The site on ModE, a molybdenum transport protein from Pseudomonadota, posed a mixed chemical problem. It offered strand edges whose backbone groups needed hydrogen-bonding partners, alongside helices where greasy side chains lay among charged ones. A 70-residue minibinder had to accommodate all of this in one fold. Nothing was measured in an assay: the structures were computed, and every binding outcome was a computational prediction.

Target sequence: MTATRFLARMSLDTDVGTALSDTRIRLLEAIEREGSINRAAKVVPLSYKAAWDAIDTMNNLAPEPLVVRVAGGRQGGGTQLTDYGRRIVAMYRALEIEYQSALDRLSERLNEVTGGDIQAFQRLMHSMSMKTSARNQFAGIVTGLRVGGVDYEVRIRLDAENEIAAVITKASAENLELAIGKEVFALVKSSSVMLTTEPSLKLTARNQLWGEVIDIHEGPVNNEVTLALPSGRSVTCVVTADSCKALGLAPGVAACAFFKSSSVILAVYG

Starting binder: DDDDDVLLVDVDLDQFDDPEELAEFFRWLAEWAAANGLEDPRIHARIDDDGRISGFLFIFPPPFADDDDR

Modelled complex:
Amino acid sequence: MTATRFLARMSLDTDVGTALSDTRIRLLEAIEREGSINRAAKVVPLSYKAAWDAIDTMNNLAPEPLVVRVAGGRQGGGTQLTDYGRRIVAMYRALEIEYQSALDRLSERLNEVTGGDIQAFQRLMHSMSMKTSARNQFAGIVTGLRVGGVDYEVRIRLDAENEIAAVITKASAENLELAIGKEVFALVKSSSVMLTTEPSLKLTARNQLWGEVIDIHEGPVNNEVTLALPSGRSVTCVVTADSCKALGLAPGVAACAFFKSSSVILAVYG
Amino acid sequence: DDDDDVLLVDVDLDQFDDPEELAEFFRWLAEWAAANGLEDPRIHARIDDDGRISGFLFIFPPPFADDDDR
Repeated sequence: MTATRFLARMSLDTDVGTALSDTRIRLLEAIEREGSINRAAKVVPLSYKAAWDAIDTMNNLAPEPLVVRVAGGRQGGGTQLTDYGRRIVAMYRALEIEYQSALDRLSERLNEVTGGDIQAFQRLMHSMSMKTSARNQFAGIVTGLRVGGVDYEVRIRLDAENEIAAVITKASAENLELAIGKEVFALVKSSSVMLTTEPSLKLTARNQLWGEVIDIHEGPVNNEVTLALPSGRSVTCVVTADSCKALGLAPGVAACAFFKSSSVILAVYG
Repeated sequence: DDDDDVLLVDVDLDQFDDPEELAEFFRWLAEWAAANGLEDPRIHARIDDDGRISGFLFIFPPPFADDDDR
């Protein structure tokens, strides 16, 4: 990798195959602008046959058509995106923009810190991600799977003392191929984690992790509080400055991080 | 499966209050994946019974998972 820039490439697939790529999205955007498959193909560029084949493929594979022919009035018939087609294009471009932006930010940090050494950058970012993420990352092992209707409750052992639960859809559990014994990462947004100092508090939030406050990073409205768990893991939450004061949070104070099982996003290797 | 360290992340669309929250999550995920040396993601849209997108599966292959003879 050079020291100048990471370049992003992504695709969006469906159950029936790769439906969307940069080229196909550019074709859909060109159709929206031009109103004609022939003119859109020239802009992308694609041959007319390739453009027609791509549109036919996308329309046949999608649950709703992405492109339709519009009955003509004064100018004859035309071609336009459906509302579903416009949503798909908007979603793809939003994700693509965020992906490229994230890589650009990492490239800048790589060049500043490591002088372009990609391996050193990867080690540094891994370390920083574990320390400063806006999301909590809990590595663990699946110890239980309970099916309820369309959802699964997944129990995850973090260490000898701590277990958390995630509630996800059946489709999600199947996509991740979850099974007892599988290694998973649980991702929890720091703003979804709440704190209490009361040991007898009964909560509907399924996940409760007791620890000790080790750091409070003050912001203008919110504070970022970090707990150390007995296992050596940390948990970060975002609370208001007023709540932080009201609970008497300071380094050394015992507190419980709690969050709902529905707030847990799962990631797996494999 | 010890040779195919593909990172899989699955989200339900209902886990996000609005589209900007999903975009923020993906931005974070992209940084996290890149920090772990993972390749560009393949994004699989999950379709519900009504034909609407209900979630996403993000697939990040490892940096040398595939042959490079293509």

The starting binder laid its first strand along the target's Ile265 to Tyr269, its second beside the target's Ser11, and its helix across the target's Tyr99, Arg135 and Gln137. Each round made swaps in the incumbent, the best binder so far, and was judged against it.

## Round 1: positions 16, 35, 42 and 51

With tryptophan in place of Phe16, isoleucine in place of Ala35, tyrosine in place of Arg42 and proline in place of Gly51, the binder was expected to bind far less tightly. Originally, Phe16 and Arg42 had only grazed the target's Ile265 and Ser11, respectively, and the other two had no steady contact. The variant could not be placed reliably, leaving the cause unresolved.

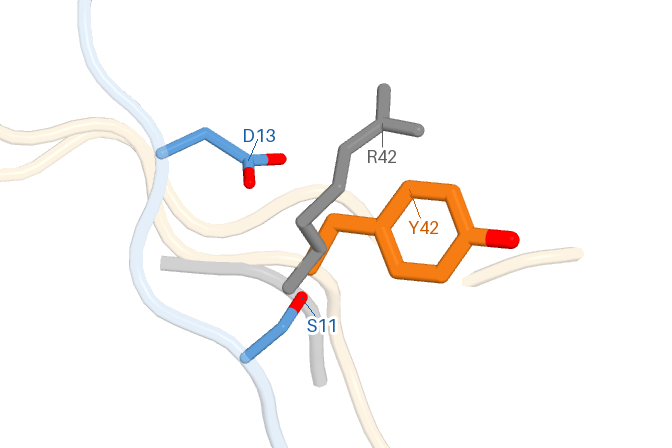
Tyrosine in place of Arg42, overlaid on the earlier pose near target Ser11 and Asp13, with the old side chain gray, the new one orange and target residues blue. Only one of the repeated predictions is pictured each time, with dashes for its possible hydrogen bonds; only those that persist from model to model count as bonds in the text.

## Round 2: positions 26 and 32

Leucine in place of Phe26, with phenylalanine in place of Trp32, improved predicted binding. The pose shifted, and position 26 went from the target's Tyr99 to its Leu95 and Glu98. Phe32 still lay against the target's Gln137, without the indole's hydrogen bond. The binder's Arg27 and Ala30 reached the target's Ala102 and Leu103, so smaller hydrophobes may have let the helix settle better. Both swaps were carried forward.

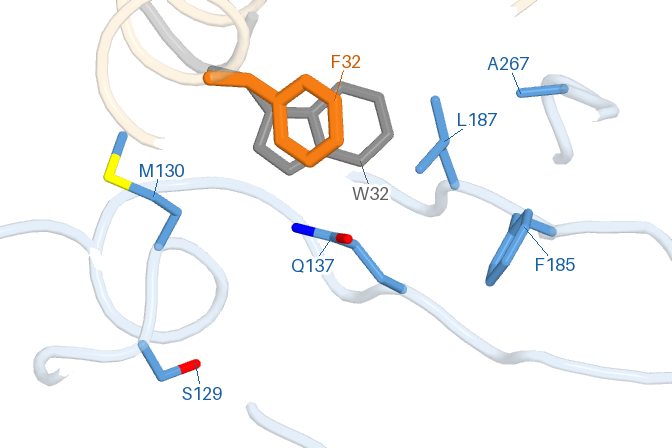
Phenylalanine in place of Trp32, with target residues including Gln137, Phe185 and Leu187.

## Round 3: positions 40 and 45

Modelled binding worsened with threonine in place of Asp40 and proline in place of Ala45. Asp40 had engaged the target's Ala8 and Arg9, whereas threonine merely brushed its Leu7 and Ala8. Pro45 touched the target's Leu12 but lost alanine's backbone hydrogen bonds to target Asp13 and Asp15. Proline has no amide hydrogen to donate, a plausible liability in a pairing strand, though either swap could have contributed.

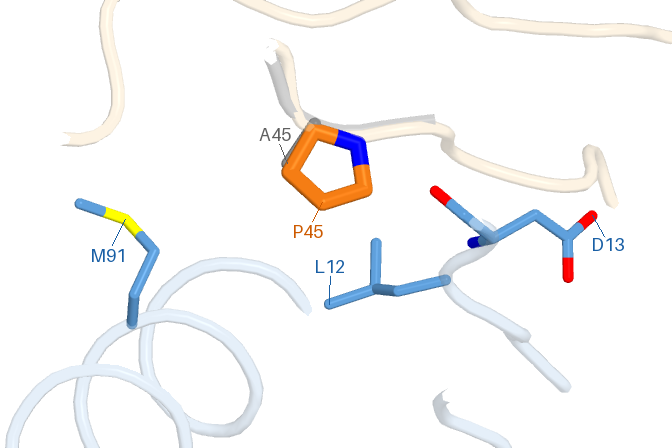
Proline in place of Ala45, with target Leu12, Asp13 and Met91.

## Round 4: positions 27 and 32

With tyrosine in place of Arg27 and asparagine in place of Phe32, the binder appeared in the model to bind less tightly. Arg27's salt bridge to the target's Glu98 disappeared, and in a shifted pose the tyrosine only skimmed target Met125 and His126. Asn32 hardly reached the target's Gln137. A small polar group was probably a poor substitute for the ring's broad surface.

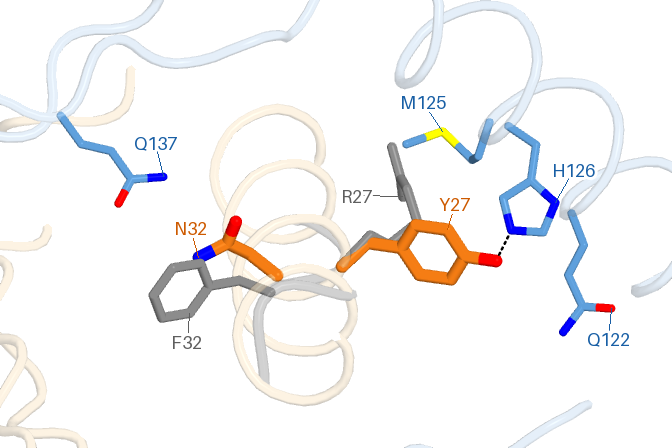
Tyrosine in place of Arg27 and asparagine in place of Phe32, with the old binder overlaid on the new pose, near target Met125, His126 and Gln137.

## Round 5: position 25

With tryptophan in place of Phe25, predicted binding was far weaker than for the incumbent. The phenyl ring had rested against the target's Arg135 and Ile265, and the variant yielded no trustworthy pose. This lone swap suggested a space that suited a single ring but could not take an indole.

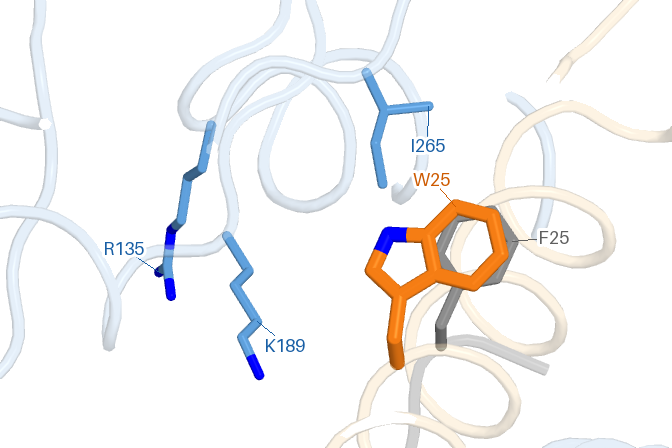
Tryptophan in place of Phe25, with target Arg135, Lys189 and Ile265.

## Round 6: position 41

The computed interaction benefited from valine in place of Pro41. Proline had leaned on the target's Tyr99. Valine kept that contact, added the target's Met10 and formed backbone hydrogen bonds with its Arg9 and Ser11. The binder's Glu39 and Asp40 also gained a backbone bond and a salt bridge, respectively, to that arginine. Valine favors strands and has an amide hydrogen, which probably let the pairing extend. This variant became the incumbent.

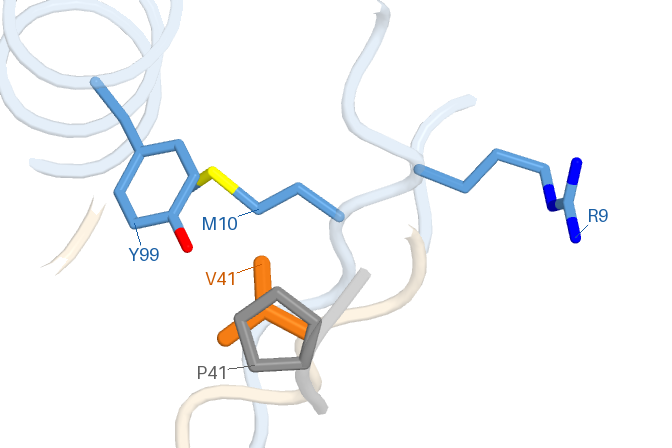
Valine in place of Pro41, with target Arg9, Met10 and Tyr99.

## Round 7: position 57

With tryptophan in place of Leu57, in the third strand, the binder was expected to bind much less tightly. Both side chains lay against the target's Asn175. The binder's Arg46 gained a hydrogen bond to target Ser172, while its Glu39 lost the backbone bond to target Arg9. Those small changes did not explain so large a drop.

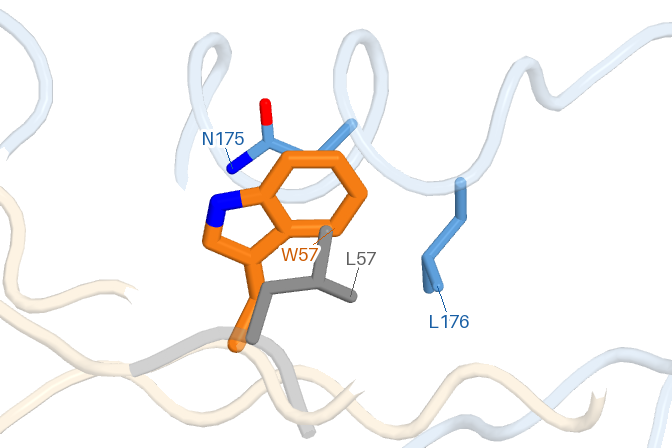
Tryptophan in place of Leu57, with target Asn175 and Leu176.

## Round 8: positions 10, 11, 30 and 46

Serine in place of Asp10, leucine in place of Val11, serine in place of Ala30 and lysine in place of Arg46 greatly reduced predicted binding. Ser10 kept the hydrogen bond to the target's Ser172 but lost the one to its Asn175. Lys46 left the target's Asp15 and Ala171 for Ser172, while positions 11 and 30 kept their partners. Pairing with the target's Arg9 and Ser11 also frayed, so the damage could not be localized.

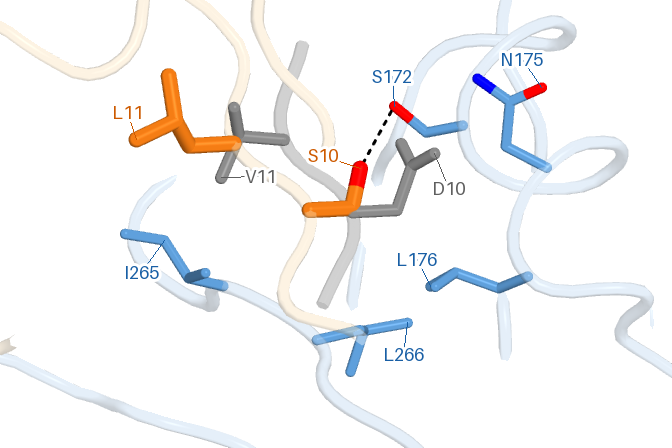
Serine in place of Asp10 and leucine in place of Val11, with target residues including Ser172, Asn175 and Ile265.

## Round 9: position 43

Modelled binding worsened with tryptophan in place of Ile43. Isoleucine had nestled among the target's Met10, Leu12 and Leu95 while its backbone paired with target Ser11 and Asp13. Tryptophan lost all of this and met the target's Leu110 and Asn111 instead. The indole was presumably too large for the original niche.

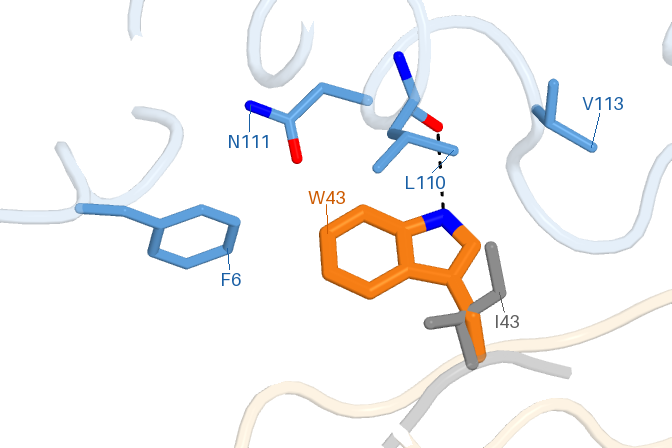
Tryptophan in place of Ile43, with the old binder overlaid on the new pose, near target Phe6, Leu110, Asn111 and Val113.

## Round 10: positions 28, 30, 44 and 46

With phenylalanine in place of Trp28, proline in place of Ala30, glutamate in place of His44 and leucine in place of Arg46, the binder appeared in the model to bind far less tightly. No dependable pose emerged. Trp28 had covered the target's Arg135 and Leu187, Ala30 its Tyr99 and Leu103, and His44 and Arg46 had both met its Asp15. A proline within the helix and an acid facing aspartates were both plausible culprits.

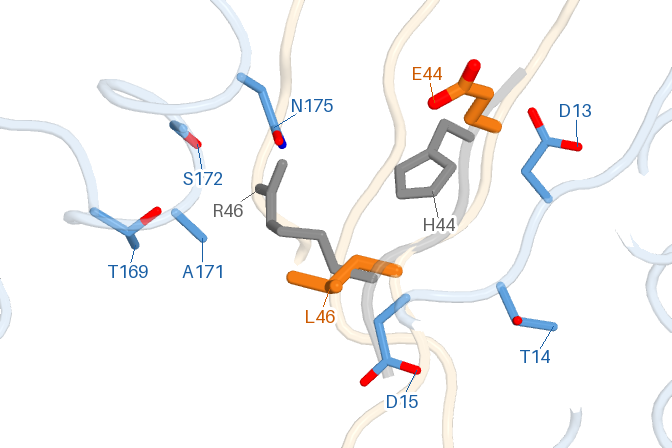
Glutamate in place of His44 and leucine in place of Arg46, with target residues including Asp13, Asp15 and Ala171.

## Round 11: positions 23 and 38

With leucine in place of Ala23 and phenylalanine in place of Leu38, predicted binding was weaker. The pose shifted, taking position 23 from the target's Glu98 to its Leu106 and Met128. Position 38, previously without a steady partner, just brushed target Ile118 and Tyr269. These contacts apparently did not repay the loss of binder Asp10's backbone bond to target Leu266 and binder Arg27's salt bridge.

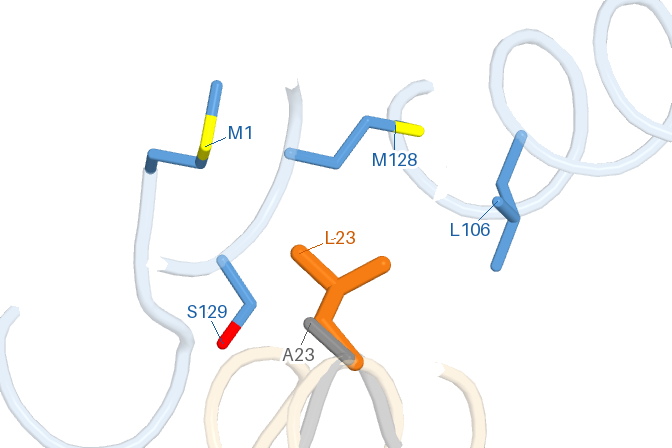
Leucine in place of Ala23, with the old binder overlaid on the new pose, near target residues including Leu106 and Met128.

## Round 12: positions 5, 23, 27 and 32

The computed interaction was essentially unaffected by arginine in place of Asp5, leucine in place of Ala23, alanine in place of Arg27 and tryptophan in place of Phe32. Arg5 stayed on the target's Tyr269 and Leu23 on its Glu98, so leucine there did not necessarily displace the binder. Ala27 gave up the salt bridge to Glu98 but also removed a positive charge near the target's Arg105. Trp32 regained its hydrogen bond to target Gln137. Gains and losses may have cancelled, and the incumbent stayed.

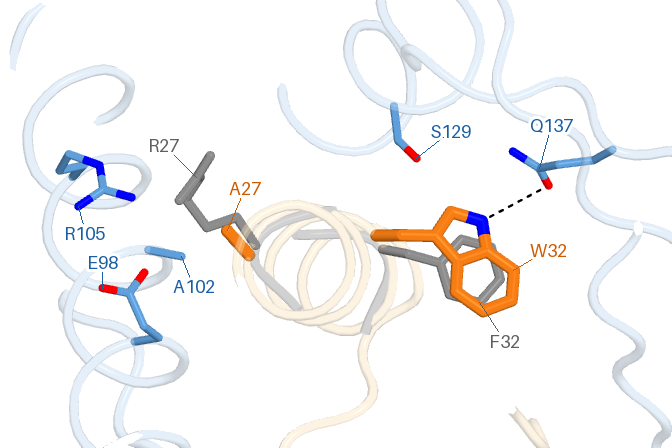
Alanine in place of Arg27 and tryptophan in place of Phe32, with target residues including Glu98, Arg105 and Gln137.

## Round 13: positions 29 and 32

With phenylalanine in place of Leu29 and methionine in place of Phe32, the binder was expected to bind far less tightly. Leu29 had only grazed the target's Tyr99, while Phe32 had rested on its Gln137. No reliable pose was found. Crowding at 29 or loss of the ring at 32 could have been responsible.

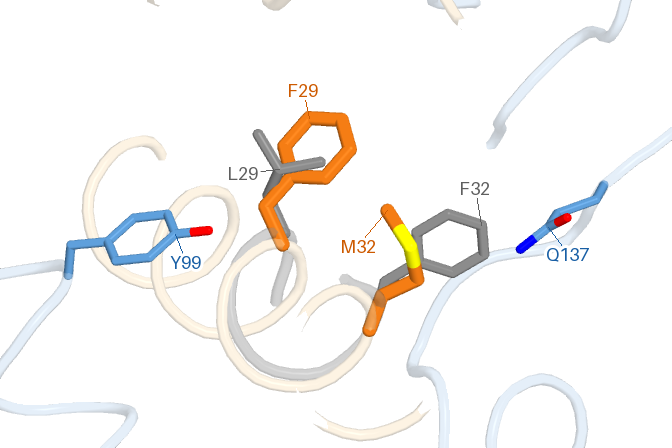
Phenylalanine in place of Leu29 and methionine in place of Phe32, with target Tyr99 and Gln137.

## Round 14: position 44

Glutamate in place of His44, this time alone, reduced predicted binding. Histidine had lain along the target's Asp13, Thr14 and Asp15, hydrogen-bonding to the last. Glutamate held no steady contact, and the pose shifted. Repulsion from the aspartates was the natural reading, consistent with round 10.

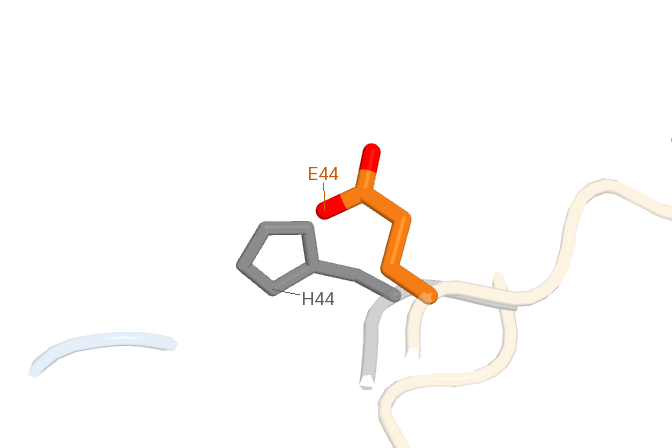
Glutamate in place of His44, with the old binder overlaid on the new pose and no target residue close enough to draw.

## Round 15: positions 8, 15, 35 and 46

Modelled binding worsened sharply with valine in place of Leu8, leucine in place of Gln15, arginine in place of Ala35 and leucine in place of Arg46. In the incumbent, Leu8 paired with the target's Val268, Gln15 hydrogen-bonded to its backbone at Ser262 and Val264, Ala35 touched its Met125, and Arg46 met its Asp15 and Ala171. Leucine side chains cannot supply polar contacts, but without a credible pose no single swap could be blamed.

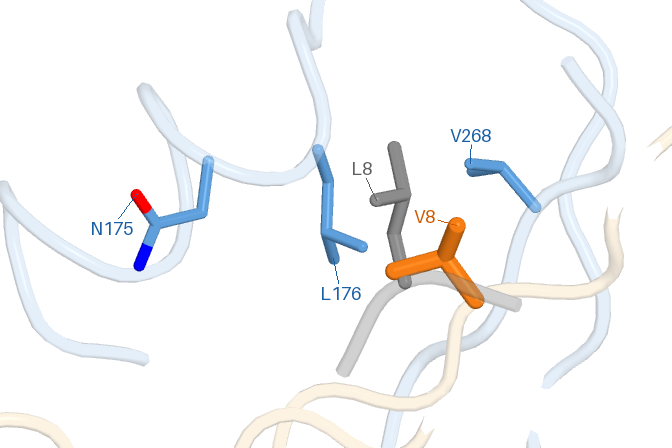
Valine in place of Leu8, with target Asn175, Leu176 and Val268.

## Round 16: positions 6, 38, 39 and 40

With arginine in place of Val6, phenylalanine in place of Leu38, aspartate in place of Glu39 and glutamate in place of Asp40, the binder appeared in the model to bind more tightly. Arg6 kept the backbone pairing with the target's Gly270 and added a side-chain hydrogen bond to it. Phe38, marginal in round 11, now rested on the target's Tyr269. Asp39 traded a backbone bond for a salt bridge with target Arg9, and Glu40 preserved the existing bridge. All four swaps were carried forward, with the credit undivided.

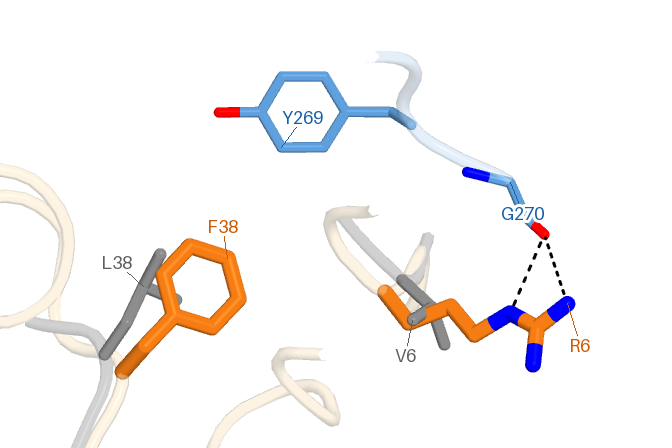
Arginine in place of Val6 and phenylalanine in place of Leu38, with target Tyr269 and Gly270.

## Round 17: positions 40 and 45

With glycine in place of Glu40 and leucine in place of Ala45, predicted binding was weaker. Glycine forfeited the salt bridge to the target's Arg9. Leu45 kept the backbone bond to target Asp13 and added contact with target Leu12. As in round 3, losing the acid at 40 was a likely cost, but position 45 changed both times too.

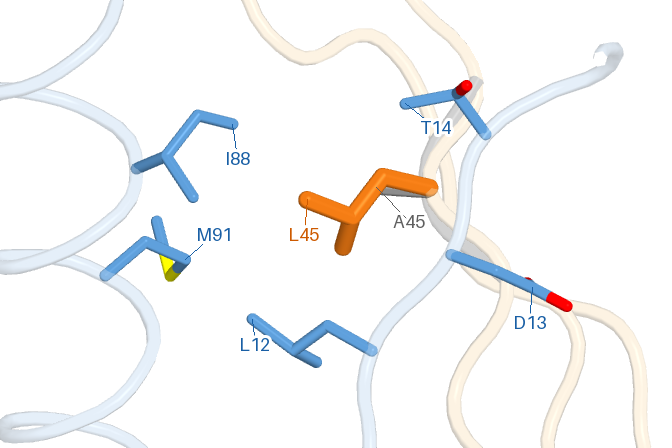
Leucine in place of Ala45, with target residues including Leu12, Asp13 and Met91.

## What the target asked of a binder

The best design was the round 16 variant, which also carried the swaps from rounds 2 and 6. It was predicted to bind far better than the start, with a confidently modelled interface.

Final binder: DDDDDRLLVDVDLDQFDDPEELAEFLRWLAEFAAANGFDEVRIHARIDDDGRISGFLFIFPPPFADDDDR

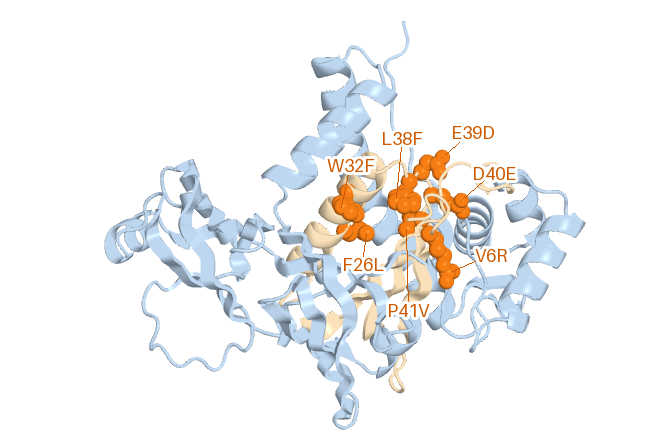
The final complex, with the target pale blue, the binder pale orange and side chains that differ from the start as orange spheres.

The predictions favored pairing with both target strand edges, through binder residues 6 to 10 opposite the target's Leu266 to Gly270, and 41 to 45 opposite its Arg9 to Asp13. The second strand did best with branched hydrophobes at 41 and 43, histidine at 44 facing the target's aspartates, and no proline. On the helix, the model preferred phenylalanine at 25 against target Arg135 and Ile265.

Other preferences rested on combined swaps and were less certain: leucine at 26 near target Leu95, an aromatic ring at 32 against target Gln137, acids at 39 and 40 beside target Arg9, and arginine at 6 with phenylalanine at 38 around the target's terminal residues. The binder's Asp10, Gln15, Trp28 and Arg46 also carried contacts, though none was tested alone. The clearest things to avoid, each predicted to weaken binding by itself, were tryptophan at 25, 43 or 57 and glutamate at 44.